# Varying a minibinder against a probable chorismate pyruvate-lyase

The starting design is a 77-residue minibinder that lays its first two helices against a probable chorismate pyruvate-lyase from Pasteurellaceae.

Target sequence: MPDLIFARLNWLSEEDPQAKCLSPSIQSWLFDKQSLSLKLKGLCERFEVKVRSEKWIKKRFENEAMLLPADDYWCREVLLLGDGQAWVQARTLIPKALLDYHQELFNLANKPIGEWLFQQATNRQIIQWAQDPQSGLYARRSLFFIQKMPLLISELFLERYLISKYNDTNFLSN

Starting design: NVENLTPAEKVRREQIKKFIKQVIKILADNDGDTSKAGLLAQKDYVVGMYADAFGLTKEQLENIFEEAVEEILAEQQ

All structures and changes in binding described here come from computation, not experiment.

On binder helix 1, F19, Q22, V23, I26 and L27 cover a largely hydrophobic surface built around the target's strand residues I126, L143 and F145. Beside it, binder D29 forms a salt bridge with target R124, and binder D31 forms another with target K148. Helix 2 also meets that lysine, through Q42 and Y45, while its M49 and Y50 reach target P69 and L67, respectively. Each variant is made from the current lead, the best design so far, and compared with it.

## Variant 1: M49L + A53V

On helix 2, M49 rests against target P69, F145 and P150, while A53 only grazes target A65. The double mutation comes out ahead of the starting design in the prediction and becomes the current lead.

L49 keeps only the contact with target P69, but V53 now sits against target M66 and P69, and binder Y50 picks up target F145. Valine plausibly fills space that alanine leaves open, although this comparison cannot divide the credit between the mutations.

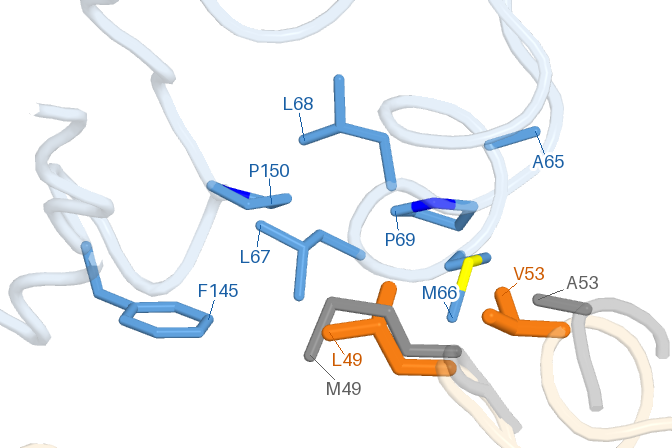
M49L + A53V near target M66, P69 and F145, with old side chains in gray, new ones in orange and target residues in blue. These views use one predicted model apiece and draw its polar contacts as dashes; the text goes by what most predictions agree on, which may be fewer bonds.

## Variant 2: Y45H + Y50Q

Both tyrosines of helix 2 combine packing with a hydrogen bond to the target's backbone, Y45 at K148 and Y50 at L67. Y50 also touches target F145. Replacing them with histidine and glutamine is expected to hurt binding greatly, so the current lead stands.

The variant cannot be placed reliably on the target, leaving its contacts unknown. Smaller polar side chains may cover the hydrophobic surface poorly, but either mutation could be responsible.

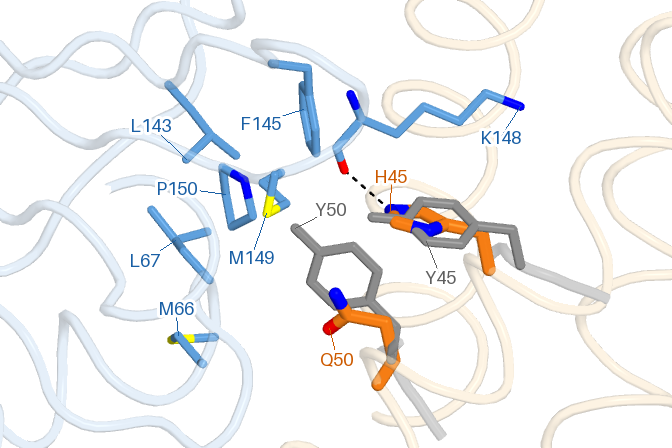
Y45H + Y50Q, shown with target L67, F145 and K148.

## Variant 3: Y45L + Y50L

The same tyrosines, which lie against target K148, L67 and F145, now become leucines. This pair falls far behind in the prediction and is set aside.

Again, no dependable model of the complex emerges. Leucine is nonpolar but lacks tyrosine's reach, flat ring and hydroxyl, which suggests that hydrophobicity alone is insufficient at one or both positions.

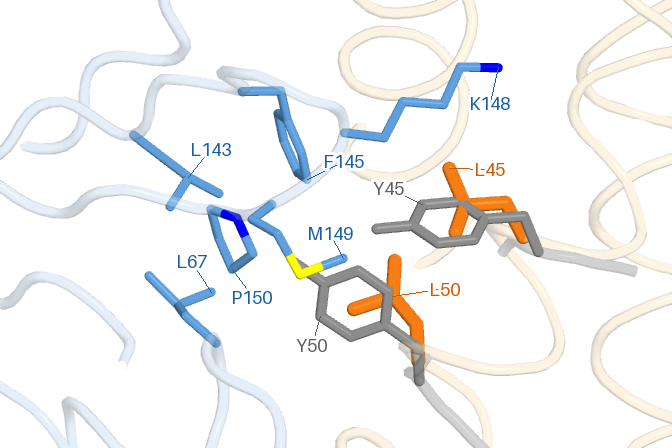
Y45L + Y50L, shown with target L67, F145 and K148.

## Variant 4: N30Q + V53A

N30, on helix 1, makes only glancing contact with target R124 and F145, while V53 leans on target M66 and P69. The variant performs about as well as the current lead in silico and is not adopted.

Q30 forms a hydrogen bond to the backbone of target F145, while A53 touches target M66 but not P69. A gain at one position may offset a loss at the other, or neither may matter much.

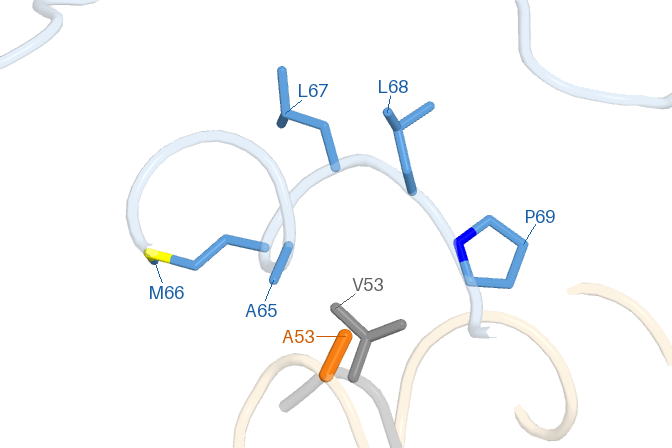
V53A beside the target stretch from A65 to P69.

## Variant 5: Q22L + D29A

On helix 1, Q22 lies against target I126, and D29 both packs and pairs its charge with target R124. Together, the mutations are expected neither to help nor to hurt, and the current lead is retained.

L22 and A29 keep the same packing partners. The salt bridge disappears, binder N30 gains a hydrogen bond to target R124, and binder Y50 loses its packing against target L67. The bridge may be worth little, as is common when water competes for the charged groups.

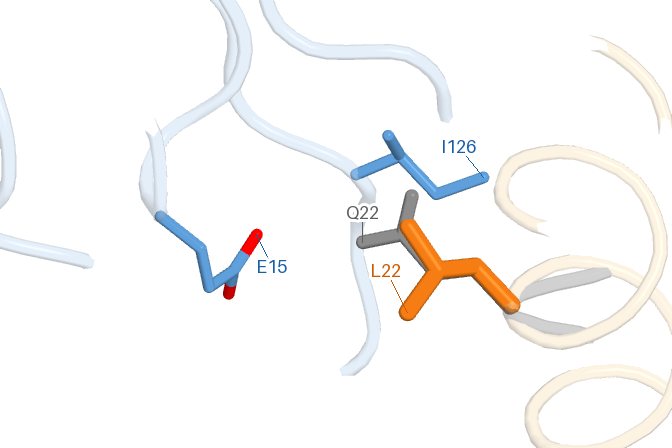
Q22L with target E15 and I126.

## Variant 6: F19D + Y45E

F19, on helix 1, nestles among target L67, I126 and L143, and Y45 runs alongside target K148. With acidic residues at both positions, the variant underperforms severely in silico and is dropped.

Its position on the target is too uncertain to assign contacts. A likely cost is putting aspartate in a hydrophobic patch, where it would shed water without finding a charged partner, though Y45E may contribute.

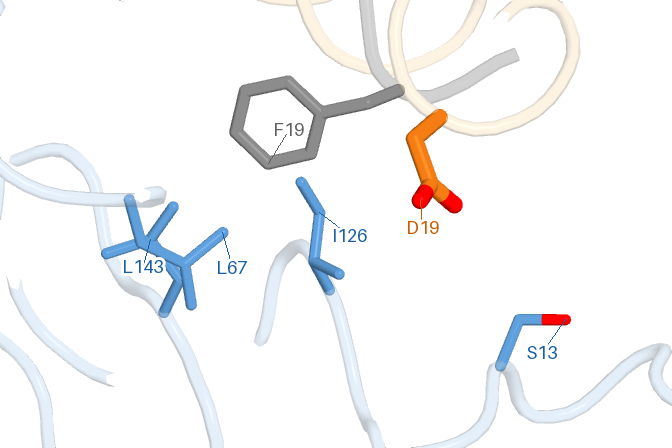
F19D, shown with target L67, I126 and L143.

## Variant 7: T34V + K43E

T34 lies in a binder loop and K43 on helix 2, and neither touches the target consistently. The prediction puts this variant behind the current lead, which stays in place.

V34 and E43 make no lasting contact either, so the interface does not explain the result. An effect on the binder's own fold or overall charge is possible.

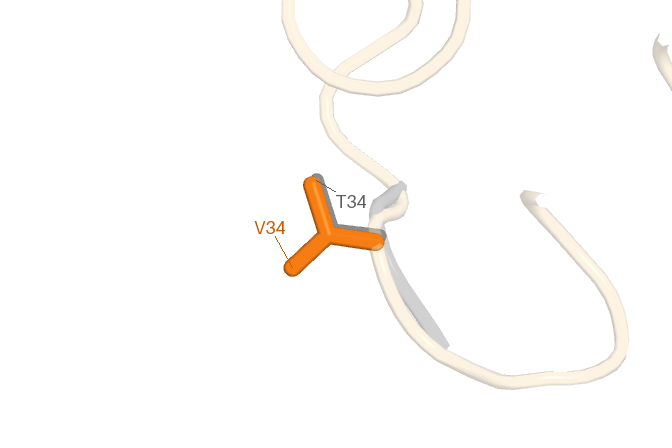
T34V, with no target residue close enough to be drawn.

## Variant 8: F54Y

F54, on helix 2, just brushes target M66, and tyrosine adds a hydroxyl to its ring. The mutation is expected to help binding and joins M49L + A53V in the current lead.

Y54 packs against target M66 and forms a hydrogen bond to its backbone. The gain belongs to this single mutation, and probably arises because the hydroxyl finds a polar partner while holding the ring against the methionine.

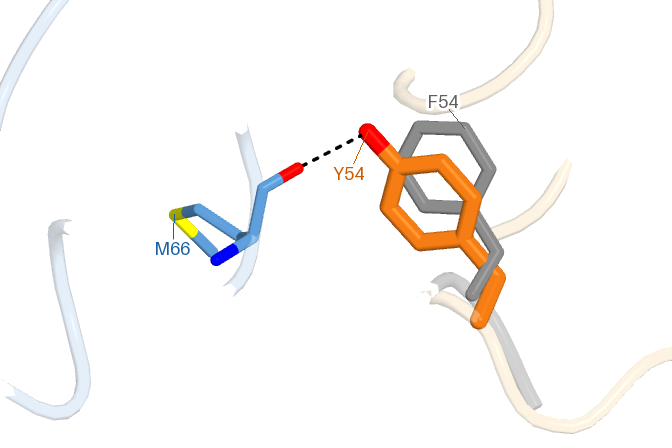
F54Y beside target M66.

## Variant 9: I26A + Q42Y

I26, on helix 1, spans target R124, Q125, I126 and F145, while Q42 is hydrogen-bonded to target K148. The variant underperforms in silico, and neither mutation is kept.

A26 scarcely reaches target R124 and F145, and Y42 only skims target K148, without the hydrogen bond. Binder V53 also slips off target P69. A gap in the central packing and the lost polar contact are both plausible causes.

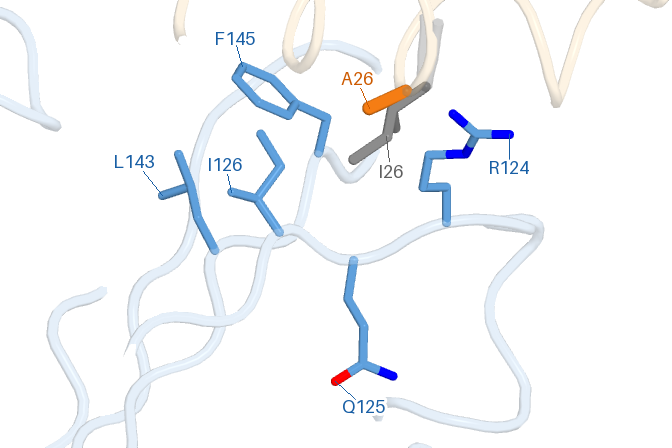
I26A with target R124, Q125, I126 and F145.

## Variant 10: Y45E + Y54L

Y45 packs against target K148 and Y54 against target M66, each with a hydrogen bond to its partner's backbone. This combination comes out behind in the prediction, leaving the current lead unchanged.

E45 and L54 keep the packing, but both hydrogen bonds vanish. Losing the hydroxyl at position 54 would fit the benefit seen with F54Y, although its effect cannot be separated from that of the glutamate.

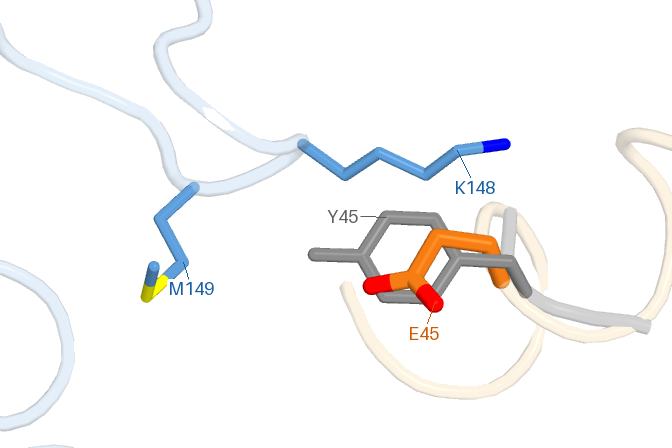
Y45E beside target K148 and M149.

## Variant 11: F19G + L27W

On helix 1, F19 contacts target L67, I126 and L143, while L27 contacts target F145 and K148. The pair of mutations is expected to hurt binding badly and is rejected.

No trustworthy bound arrangement is found. Glycine removes the aromatic side chain and tends to destabilize helices, while tryptophan may be too bulky for leucine's place. Both variants lacking F19 fare very poorly, which suggests that the ring matters, though each carries a second mutation.

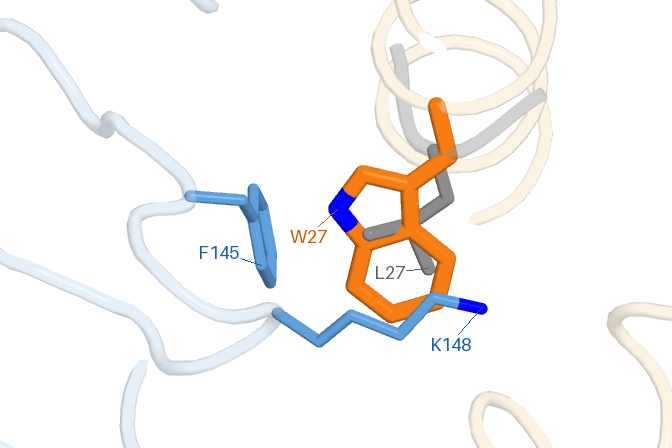
L27W near target F145 and K148, with the variant laid onto the earlier design's pose.

## Variant 12: D29A + Y45T

D29 holds the salt bridge to target R124, and Y45 packs against target K148 while bonding to its backbone. This variant outperforms the current lead in silico and takes its place.

A29 and T45 still pack against the same partners, without the polar links, and binder N30 gains a hydrogen bond to target R124. The backbone bond made by Y45 is therefore dispensable here. Compact threonine may fit more comfortably beside the lysine, but this variant alone cannot show which mutation helps.

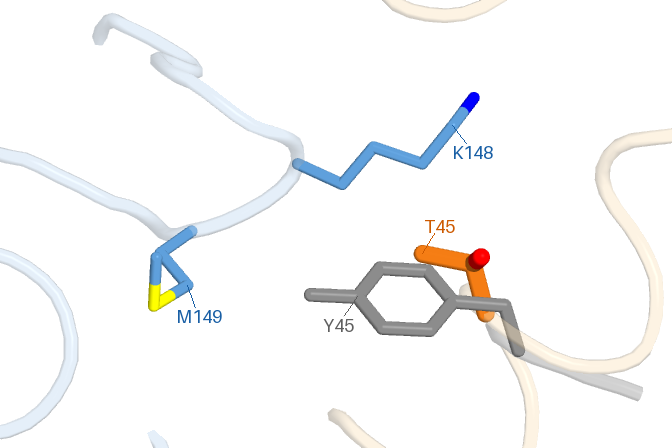
Y45T beside target K148 and M149.

## Variant 13: A29D + N63S

A29 rests on target R124, whereas N63, on helix 3, has no regular contact with the target. The prediction is essentially a tie, so the current lead remains.

D29 restores the salt bridge to target R124 as binder N30 loses its hydrogen bond to that arginine, and S63 stays out of the interface. One polar interaction seems to substitute for the other.

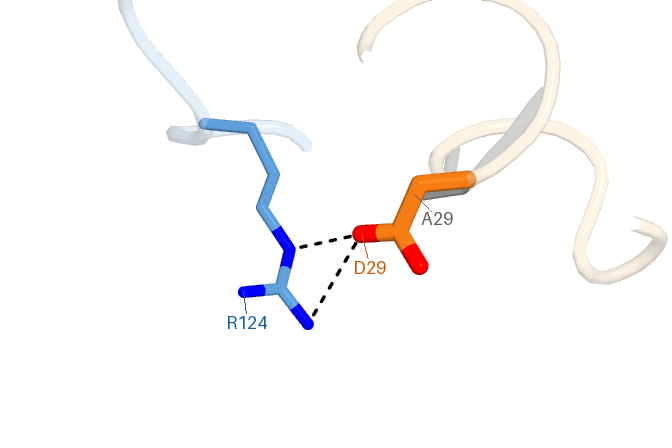
A29D beside target R124.

## Variant 14: L49F

In the current lead, L49 touches target P69 and F145. Phenylalanine here makes little difference to predicted binding and is not carried forward.

The larger ring reaches target P69, K148, M149 and P150 but no longer meets F145. Meanwhile, binder Y50 loses target F145, and binder V53 loses target P69. The extra bulk appears to redistribute the packing without improving it.

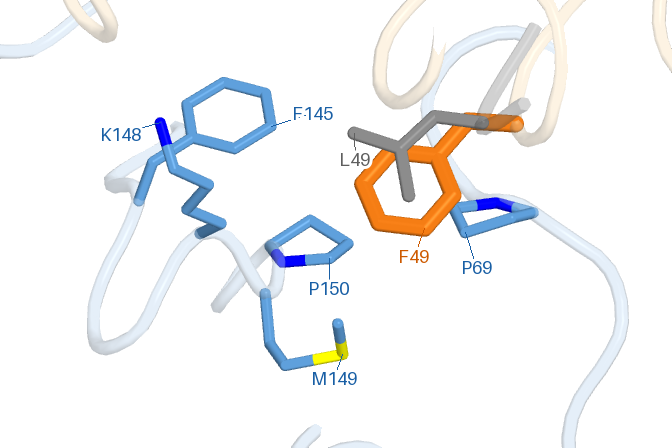
L49F among target P69, F145, K148, M149 and P150.

## Variant 15: Y50W

Y50 sits against target L67 and F145 and is hydrogen-bonded to the backbone of that leucine. With tryptophan in its place, the design comes out behind in the prediction, so tyrosine stays.

W50 preserves all these interactions and adds target P69, so the contacts do not account for the decline. The wider ring may fit with some strain or make a less well aligned hydrogen bond.

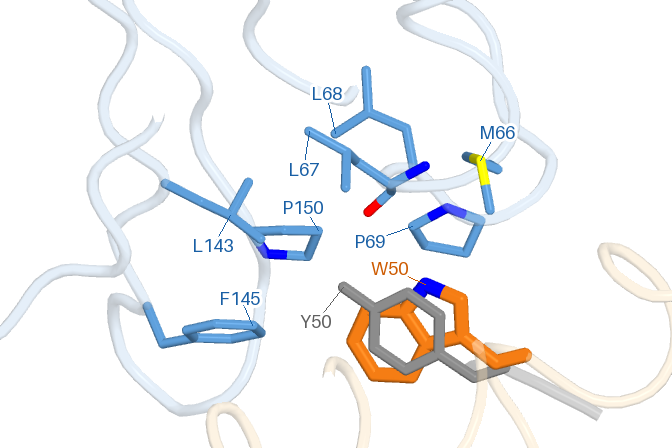
Y50W with target L67, P69 and F145.

## Variant 16: L27M + D31L

L27 lies against target F145 and K148, and D31, a turn further along helix 1, pairs with that lysine's charge. The variant underperforms by a wide margin in silico and is discarded.

M27 retains only target F145, and L31 has no stable partner. Helix 1 also rearranges its contacts: binder F19 and Q22 leave target I126, and binder I26 leaves target R124, while new contacts form with target T122, I127 and L143. Releasing target K148 may let the helix slide, though neither mutation is tested alone.

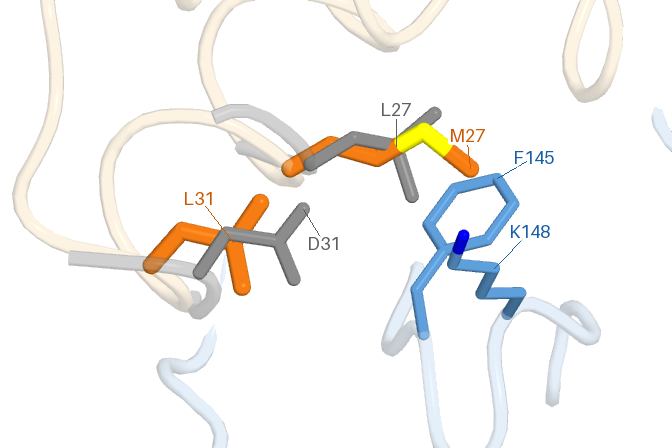
L27M + D31L near target F145 and K148.

## Variant 17: A29E + L49M

A29 touches target R124, and L49 touches target P69 and F145. This pair runs about level with the current lead in the prediction and is not taken up.

E29 forms a salt bridge with target R124, and M49 keeps leucine's partners, but binder Y50 and V53 lose target F145 and P69, respectively. Both mutated positions appear tolerant, consistent with the earlier variants.

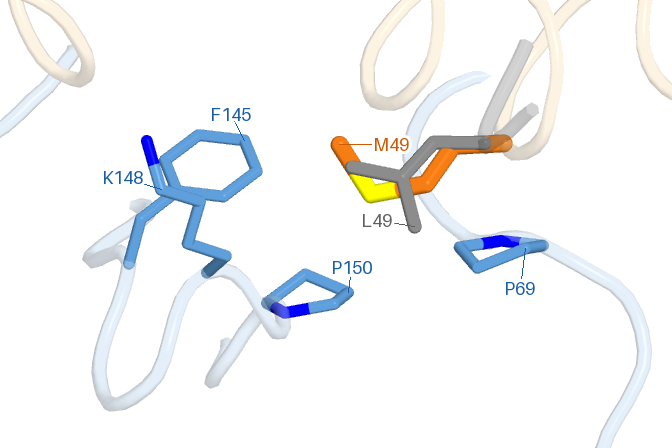
L49M with target P69, F145, K148 and P150.

## Variant 18: A29D

Here A29, which lies against target R124, returns to aspartate with no accompanying mutation. Binding is expected to stay about the same, and the current lead keeps alanine.

Once more, the salt bridge replaces the hydrogen bond from binder N30 to target R124. Because reversing D29A has no clear cost, the gain in variant 12 most likely comes from Y45T, for a reason the contacts do not reveal.

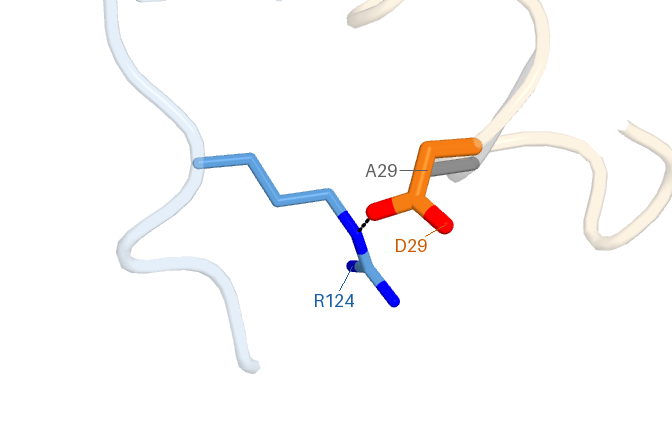
A29D with target R124.

## The resulting design and what the target favors

The best design overall is variant 12, which carries D29A + Y45T + M49L + A53V + F54Y relative to the start. It comes out far ahead of the starting design in the prediction, and its interface is modelled with confidence.

Final design: NVENLTPAEKVRREQIKKFIKQVIKILAANDGDTSKAGLLAQKDTVVGLYADVYGLTKEQLENIFEEAVEEILAEQQ

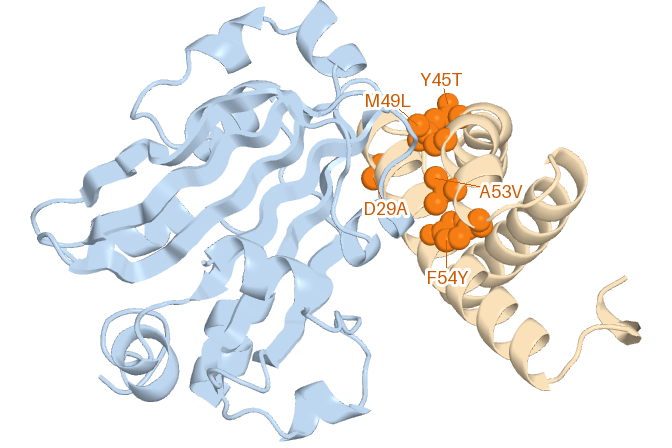
The whole final complex, with the target in pale blue, the binder in pale orange and the side chains that differ from the start as orange spheres.

On binder helix 1, the predictions favor a hydrophobic face of F19, V23, I26 and L27 over target I126, L143 and F145. Around target K148, they favor keeping an acid at binder position 31 and a hydrogen-bonding side chain at 42, with compact threonine preferred to tyrosine at 45. Most of this evidence comes from paired mutations, and V23 is never varied, so the groups are better supported than their individual members.

Further along helix 2, the predictions favor tyrosines at binder positions 50 and 54, which both pack against and bond to the backbone of target L67 and M66, respectively. Position 49 accepts leucine, methionine or phenylalanine, and 53 suits a small nonpolar residue such as valine. Position 29 accepts alanine or an acid, with no predicted reward for a salt bridge to target R124.

The changes to avoid, according to these predictions, are those that shrink or charge the hydrophobic face of helix 1, give up its hold on target K148, or replace binder Y50 or Y54. Even a larger ring that touches more of the target need not improve predicted binding.